# Minibinder edits against a putative Mycoplasma plasmid replication protein

The target was a putative plasmid replication protein from Mycoplasma, or possibly one domain of it.

Target sequence: MSWQTSKQKEWCVISYPGESEHLDWKERLSKLPFIVKVATIIHDKDLDKNGNLKKLHRHSILCFEKDVDYTTAKTIIKQIFNIELIQPVYSIKKYYQYFTHSNQPNKFQYNSSKIEHLNGFNITEYR

Starting binder: MKSLDELLTEEQKKEIVSEISKKFGIPEEFVRGLITDSDYEIFLDDMSEEEQEKFKEKVGAKSDEIFAAFFKKVDELLAKVS

All structures and binding outcomes here were computed from modelled complexes, and none was measured.

## Trial 1: Tyr40→Lys

Binder Tyr40, in helix 3, lay against target Ile14, Leu85 and Gln87. Swapping in Tyr40→Lys left a design predicted to bind far more weakly than the starting one, which remained the incumbent. The lysine contacted target Cys12, Gln87 and Tyr95 and bonded to the Pro88 backbone, while the binder shifted and lost nearby hydrogen bonds. A charged side chain probably suited the nonpolar surface at target Leu85 poorly.

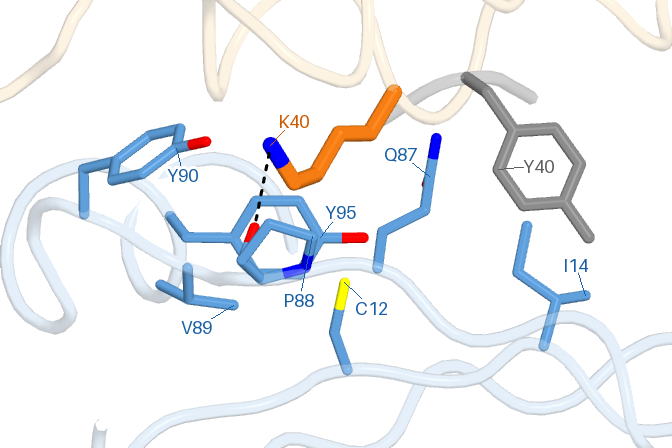
Tyr40→Lys near target Ile14, Gln87, Pro88 and Tyr95, with the old side chain gray, the new one orange and target residues blue. Only one of the repeated predictions is pictured each time, with dashes for its possible hydrogen bonds; the discussion ignores those that don't recur across predictions.

## Trial 2: Leu4→Gly + Phe70→Leu

Binder Leu4, in the opening loop, rested on target Tyr90, which binder Phe70 grazed from helix 4. Our model estimated that the pair diminished binding. Gly4 only brushed target Trp3, and Leu70 made no lasting contact. Less nonpolar cover for target Tyr90 was a plausible cause, though either edit could have been responsible.

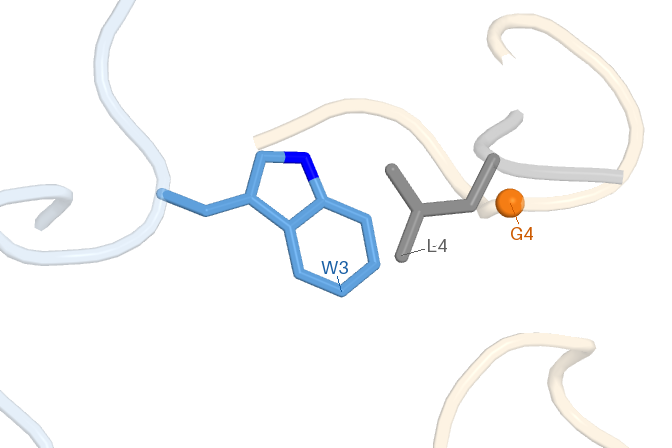
Leu4→Gly near target Trp3, with the old binder laid onto the new pose.

## Trial 3: Asp5→Glu + Ser38→Val + Glu41→Pro

Binder Asp5 paired with target Lys94, and binder Ser38 hydrogen-bonded to target Gln87 and Tyr98. Binder Glu41 paired with target Lys54 beside His57 and His59. For this variant, predicted binding strength shrank sharply. The complex could not be modelled reliably. Proline may have distorted helix 3 as well as removing a useful charge, but it was not tested alone.

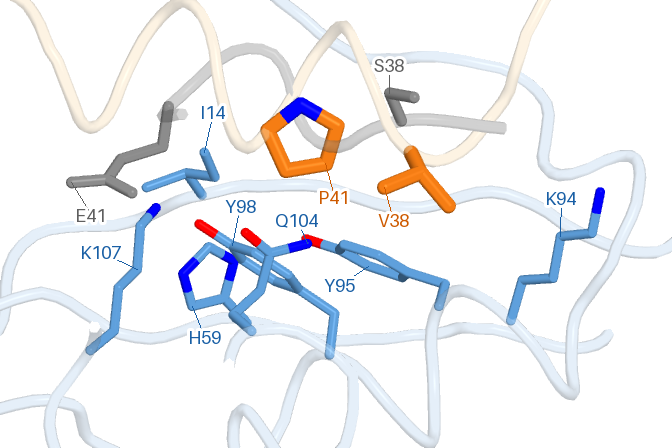
Glu41→Pro + Ser38→Val near target Ile14, His59, Tyr95 and Tyr98.

## Trial 4: Asp37→Arg

Binder Asp37, in the loop between helices 2 and 3, hydrogen-bonded to the backbone of target Tyr90 and Ser91. The predicted effect of Asp37→Arg, judged against the incumbent, was a large reduction in binding. No dependable placement emerged. A short carboxylate can accept hydrogen bonds from backbone amides, a role the long, positive arginine presumably could not fill.

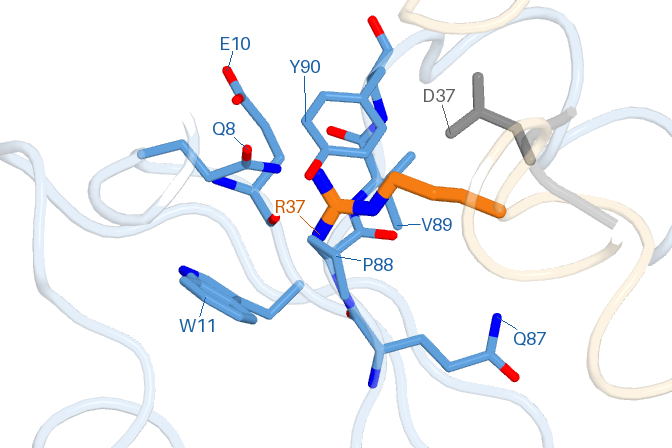
Asp37→Arg laid onto the earlier pose, near target Trp11, Gln87, Pro88 and Tyr90.

## Trial 5: Ser38→Val

Binder Ser38, in the same loop, bonded to target Tyr98 and, through its own backbone, to target Gln87. Swapping in Ser38→Val gave a stronger predicted binder, which became the incumbent. Valine kept the backbone bond and gave up the other, while binder Asp37 gained contact with target Tyr95. The compact, branched side chain may have steadied the loop. This result also pointed to the other edits as the trouble in trial 3.

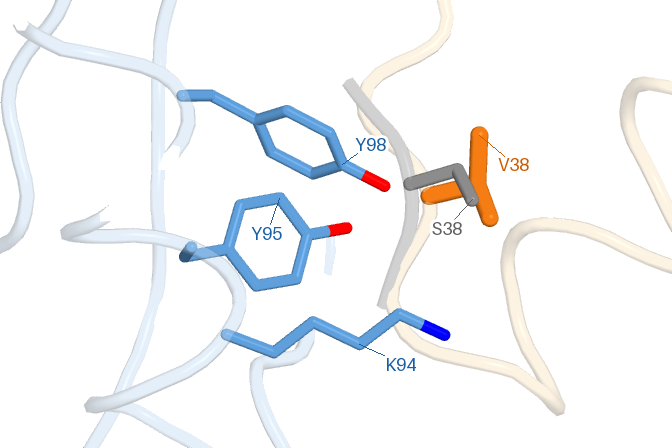
Ser38→Val beside target Lys94, Tyr95 and Tyr98.

## Trial 6: Phe30→Ala

Binder Phe30, in helix 2, only skimmed target Leu85 and Gln87. Our model estimated that Phe30→Ala greatly diminished binding. Alanine had no stable partner on the target, the binder moved, and binder Asp37 lost its bond to the target Tyr90 backbone. The ring probably mattered as support for the binder's shape, despite its faint direct contact.

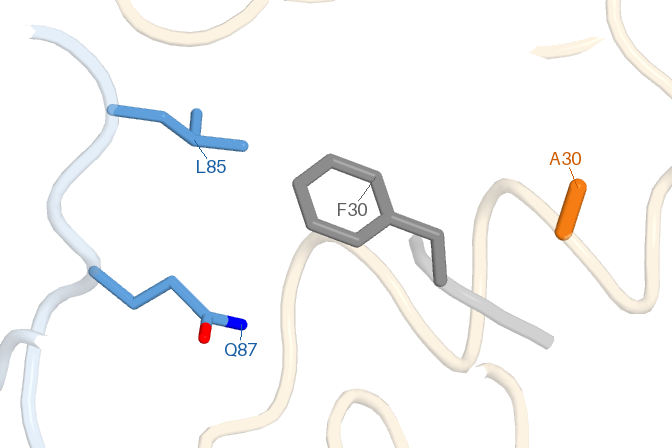
Phe30→Ala near target Leu85 and Gln87.

## Trial 7: Phe30→Ala + Val38→Ser + Phe67→His

Binder Phe30 grazed target Leu85 and Gln87, the backbone of binder Val38 bonded to that glutamine, and binder Phe67 in helix 4 pressed on target Tyr70 and Pro88. For this variant, computed binding strength shrank greatly. Its arrangement on the target was uncertain. The set repeated a damaging edit and undid a helpful one, so any cost of the more polar histidine could not be separated.

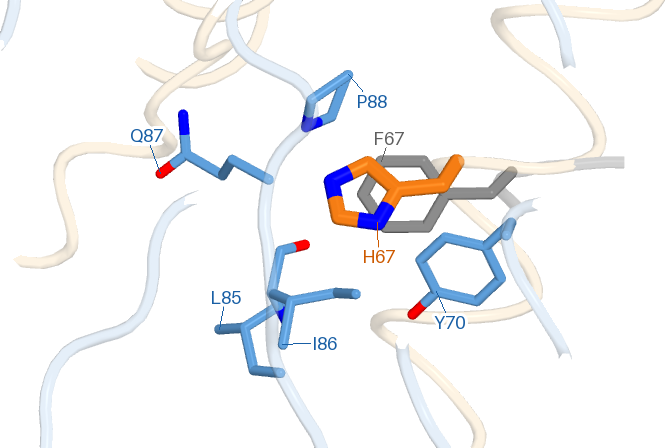
Phe67→His laid onto the earlier pose, near target Tyr70, Leu85 and Pro88.

## Trial 8: Thr36→Tyr + Phe70→Thr

Binder Thr36, ending helix 2, bonded through its backbone to target Lys94, and binder Phe70 lightly met target Tyr90. Judged against the incumbent, the predicted effect was a large reduction in binding. Tyr36 lost that bond and only brushed target Tyr90, while Thr70 held no contact. Binder Val38 also lost its bond to target Gln87. The bulky tyrosine may have disturbed the adjoining loop, or threonine may have loosened helix 4.

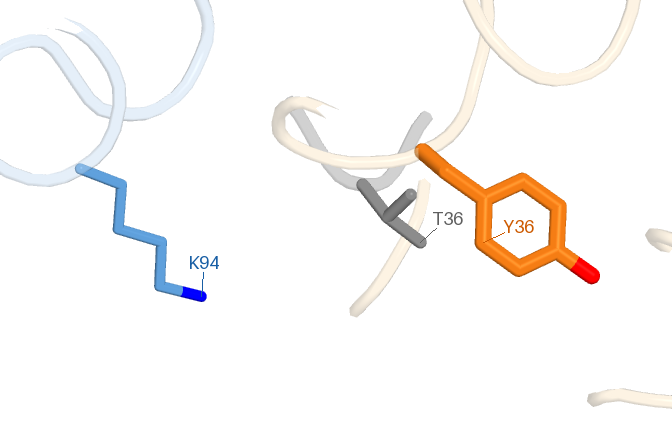
Thr36→Tyr beside target Lys94.

## Trial 9: Phe71→Trp + Leu78→Phe

In helix 4, binder Phe71 nestled among target Thr5, Ser6, Trp11, Tyr70 and Pro88, and binder Leu78 lay on target Trp3. Swapping in both larger residues left a far weaker predicted binder. The model gave no trustworthy geometry. Overfilling the space around binder position 71 was one possible explanation, though neither edit was isolated.

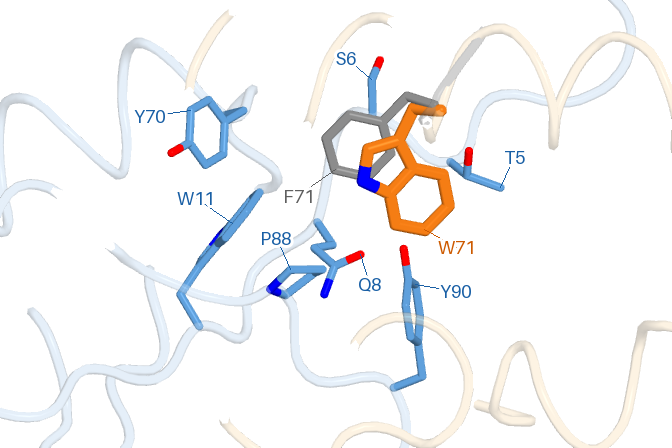
Phe71→Trp laid onto the earlier pose, among target Thr5, Ser6, Trp11, Tyr70 and Pro88.

## Trial 10: Val59→Thr + Phe70→Leu + Phe71→Leu

Along helix 4, binder Val59 touched target Leu85, binder Phe70 grazed target Tyr90, and binder Phe71 filled the site around target Trp11. Our model estimated that these edits severely diminished binding. The pose shifted, Thr59 and Leu70 had no steady partners, and Leu71 met target Trp3 instead. Losing nonpolar contacts along the helix probably unseated it.

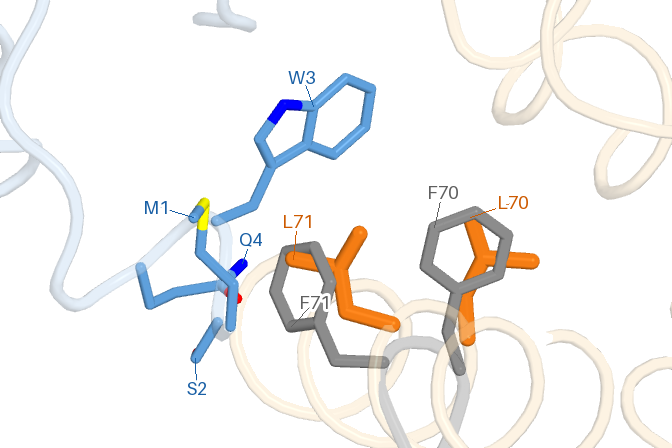
Phe71→Leu + Phe70→Leu near target Trp3 and Gln4, with the old binder laid onto the new pose.

## Trial 11: Asp39→Pro + Tyr40→Val + Gly60→Ala

Binder loop residue Asp39 touched target Ile14 and Tyr95 and bonded to His59. Binder Tyr40 lay on target Ile14, Leu85 and Gln87, and binder Gly60 brushed target Glu84. For this variant, predicted binding strength grew, and it became the incumbent.

Pro39 sat against target Tyr95 and Tyr98. Val40 kept target Leu85 and Gln87, including a backbone bond to the latter, and Ala60 still only brushed target Glu84. Proline pairs well with aromatic rings and may have stiffened the loop, while alanine may have stabilized helix 4. No single edit could be credited.

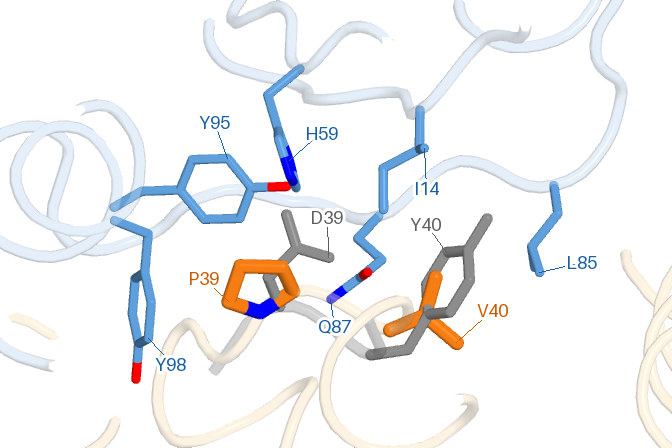
Asp39→Pro + Tyr40→Val near target Leu85, Gln87, Tyr95 and Tyr98.

## Trial 12: Val38→Tyr

Binder Val38 engaged target Gln87 through its backbone. The computed effect of Val38→Tyr, relative to the incumbent, was a reduction in binding. Tyrosine kept that bond and reached target Lys94 and Tyr98, but binder Val40 came off target Leu85 and binder Ser3 off target Tyr90. Making room for the ring apparently cost more than its new contacts returned.

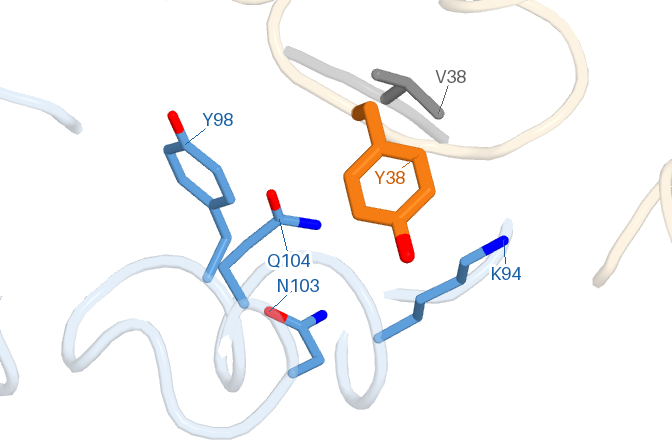
Val38→Tyr beside target Lys94, Tyr98, Asn103 and Gln104.

## Trial 13: Asp37→Thr + Ala79→Phe

Binder Asp37 held the backbone of target Tyr90 and Ser91, and binder Ala79, late in helix 4, skimmed target Met1 and Trp3. Swapping in the pair left a design expected to bind much more weakly. Its position could not be established. Loss of the carboxylate was a likely cause, as in trial 4, although the added phenylalanine may have contributed.

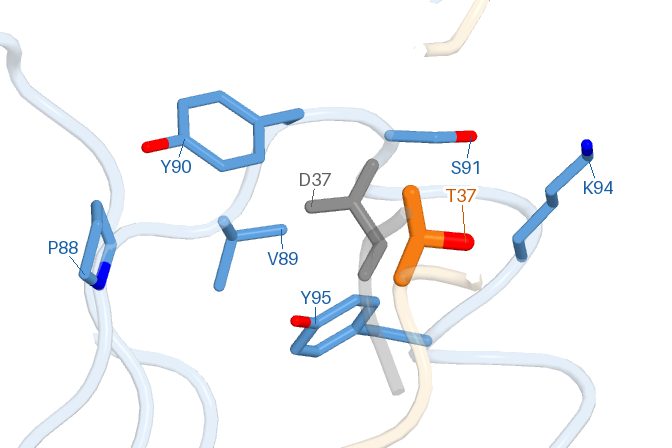
Asp37→Thr near target Tyr90, Ser91, Lys94 and Tyr95.

## Trial 14: Leu4→Ile + Phe55→Leu + Asp75→Asn

Binder Leu4 rested on target Tyr90. In helix 4, binder Phe55 grazed target Leu85, and binder Asp75 lay along target Trp3, Gln4 and Thr5, bonding to the threonine's backbone and side chain. Our model estimated that the edits greatly diminished binding. Ile4 kept its partner, Leu55 lost touch, and Asn75 retained only the bond to the backbone. The neutral amide may have gripped target Thr5 less well, but its share of the loss was unknown.

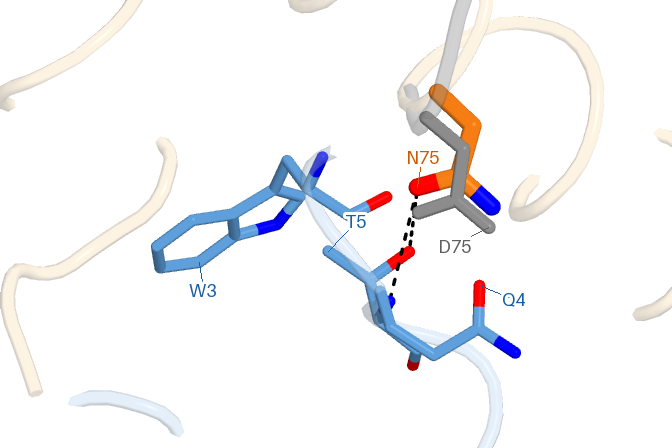
Asp75→Asn beside target Trp3, Gln4 and Thr5.

## Trial 15: Asp37→Glu + Asp64→Gly

Binder Asp37 bonded to target Tyr90 and Ser91, while binder Asp64 in helix 4 bonded to target Thr71 and formed a salt bridge with Lys74. For this variant, modelled binding strength shrank steeply. No reliable complex was obtained. Glutamate may have been too long despite keeping the charge, and glycine both removed an acid and could have weakened the helix.

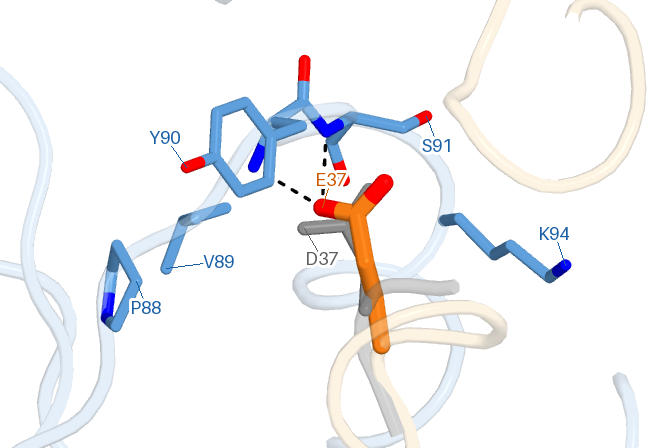
Asp37→Glu near target Val89, Tyr90, Ser91 and Lys94.

## Trial 16: Lys23→Glu + Phe30→Tyr

Binder Lys23, in helix 1, had no regular contact with the target, and binder Phe30 now rested on target Leu85. The predicted effect on binding, judged against the incumbent, was an improvement, and both edits were carried forward. Glu23 stayed off the interface and Tyr30 only grazed target Leu85, so the contacts did not explain the gain. Unlike alanine, tyrosine did preserve a ring at binder position 30.

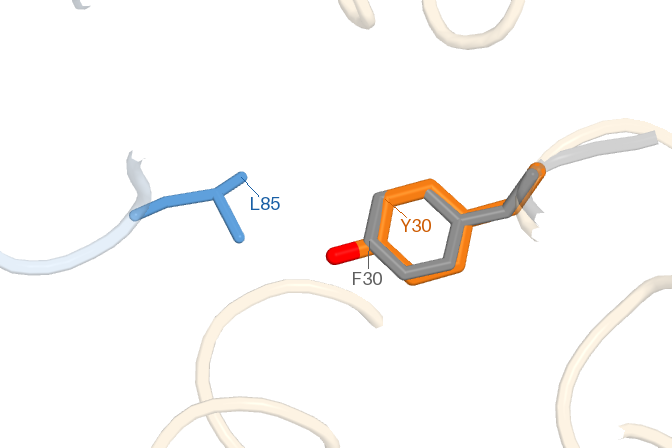
Phe30→Tyr beside target Leu85.

## Trial 17: Phe70→Glu

Binder Phe70 made only glancing contact with target Tyr90. Swapping in Phe70→Glu left a far weaker predicted binder. The model could not settle where it sat. So large a loss from so light a contact suggested that the ring supported the binder's own packing, where a charge would be poorly tolerated.

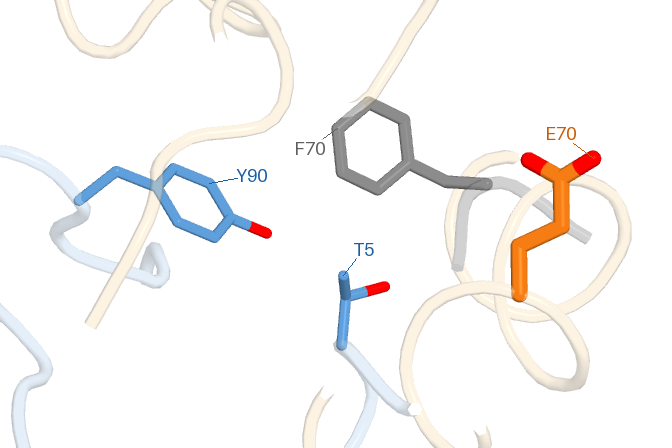
Phe70→Glu laid onto the earlier pose, near target Thr5 and Tyr90.

## Trial 18: Glu41→Gln + Glu49→Lys + Ser63→Leu

Binder Glu41 paired with target Lys54, bonded to Tyr98 and touched Ile14 and His59, though it lay near the like-charged target Asp46. In helix 4, binder Glu49 brushed target Lys55, and binder Ser63 touched target Tyr70 and bonded to Lys74. Our model estimated that the edits sharply diminished binding. The new contacts were too uncertain to read. Each edit removed a possible charge or hydrogen-bond match for a target lysine, which may have explained the loss.

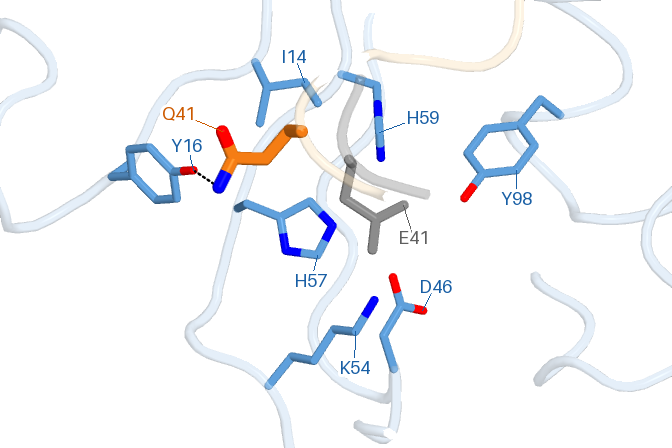
Glu41→Gln near target Asp46, Lys54, His59 and Tyr98.

## The resulting design

The best design was the incumbent from trial 16, predicted to bind far better than the start, with a confidently modelled interface. It carried Lys23→Glu + Phe30→Tyr + Ser38→Val + Asp39→Pro + Tyr40→Val + Gly60→Ala.

Final binder: MKSLDELLTEEQKKEIVSEISKEFGIPEEYVRGLITDVPVEIFLDDMSEEEQEKFKEKVAAKSDEIFAAFFKKVDELLAKVS

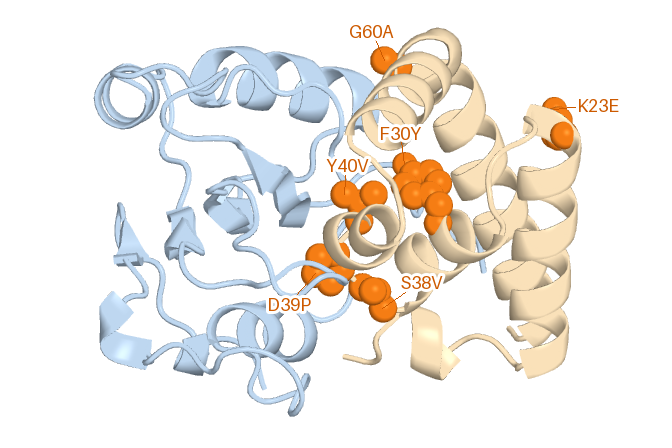
The whole final complex, with the target pale blue, the binder pale orange and side chains changed from the start as orange spheres.

## What the predictions favored

At the center of the interface, the predictions favored aspartate at binder position 37, facing the backbone of target Tyr90 and Ser91. Every variant that replaced it fared far worse, although only arginine was tried alone. Compact nonpolar residues suited the next binder positions: valine at 38, proline at 39 against target Tyr95 and Tyr98, and valine at 40 against target Leu85. The last two were adopted within one set of edits. The backbones of both valines bonded to target Gln87.

Along binder helix 4, the favored designs kept Phe67 and Phe71 on target Tyr70 and Pro88, Val59 on target Leu85, and Leu78 on target Trp3. Their polar contacts included binder Asp75 with target Thr5, binder Glu41 with target Lys54, and binder Ser63 and Asp64 with target Lys74. Evidence for these positions came from contacts and combined edits, so their individual importance remained uncertain.

The predictions also favored aromatic rings at binder positions 30 and 70, probably as structural support. They argued against stripping those rings, placing positive charge at binder position 37 or 40, or adding bulk at 38, even where a larger side chain gained contacts of its own.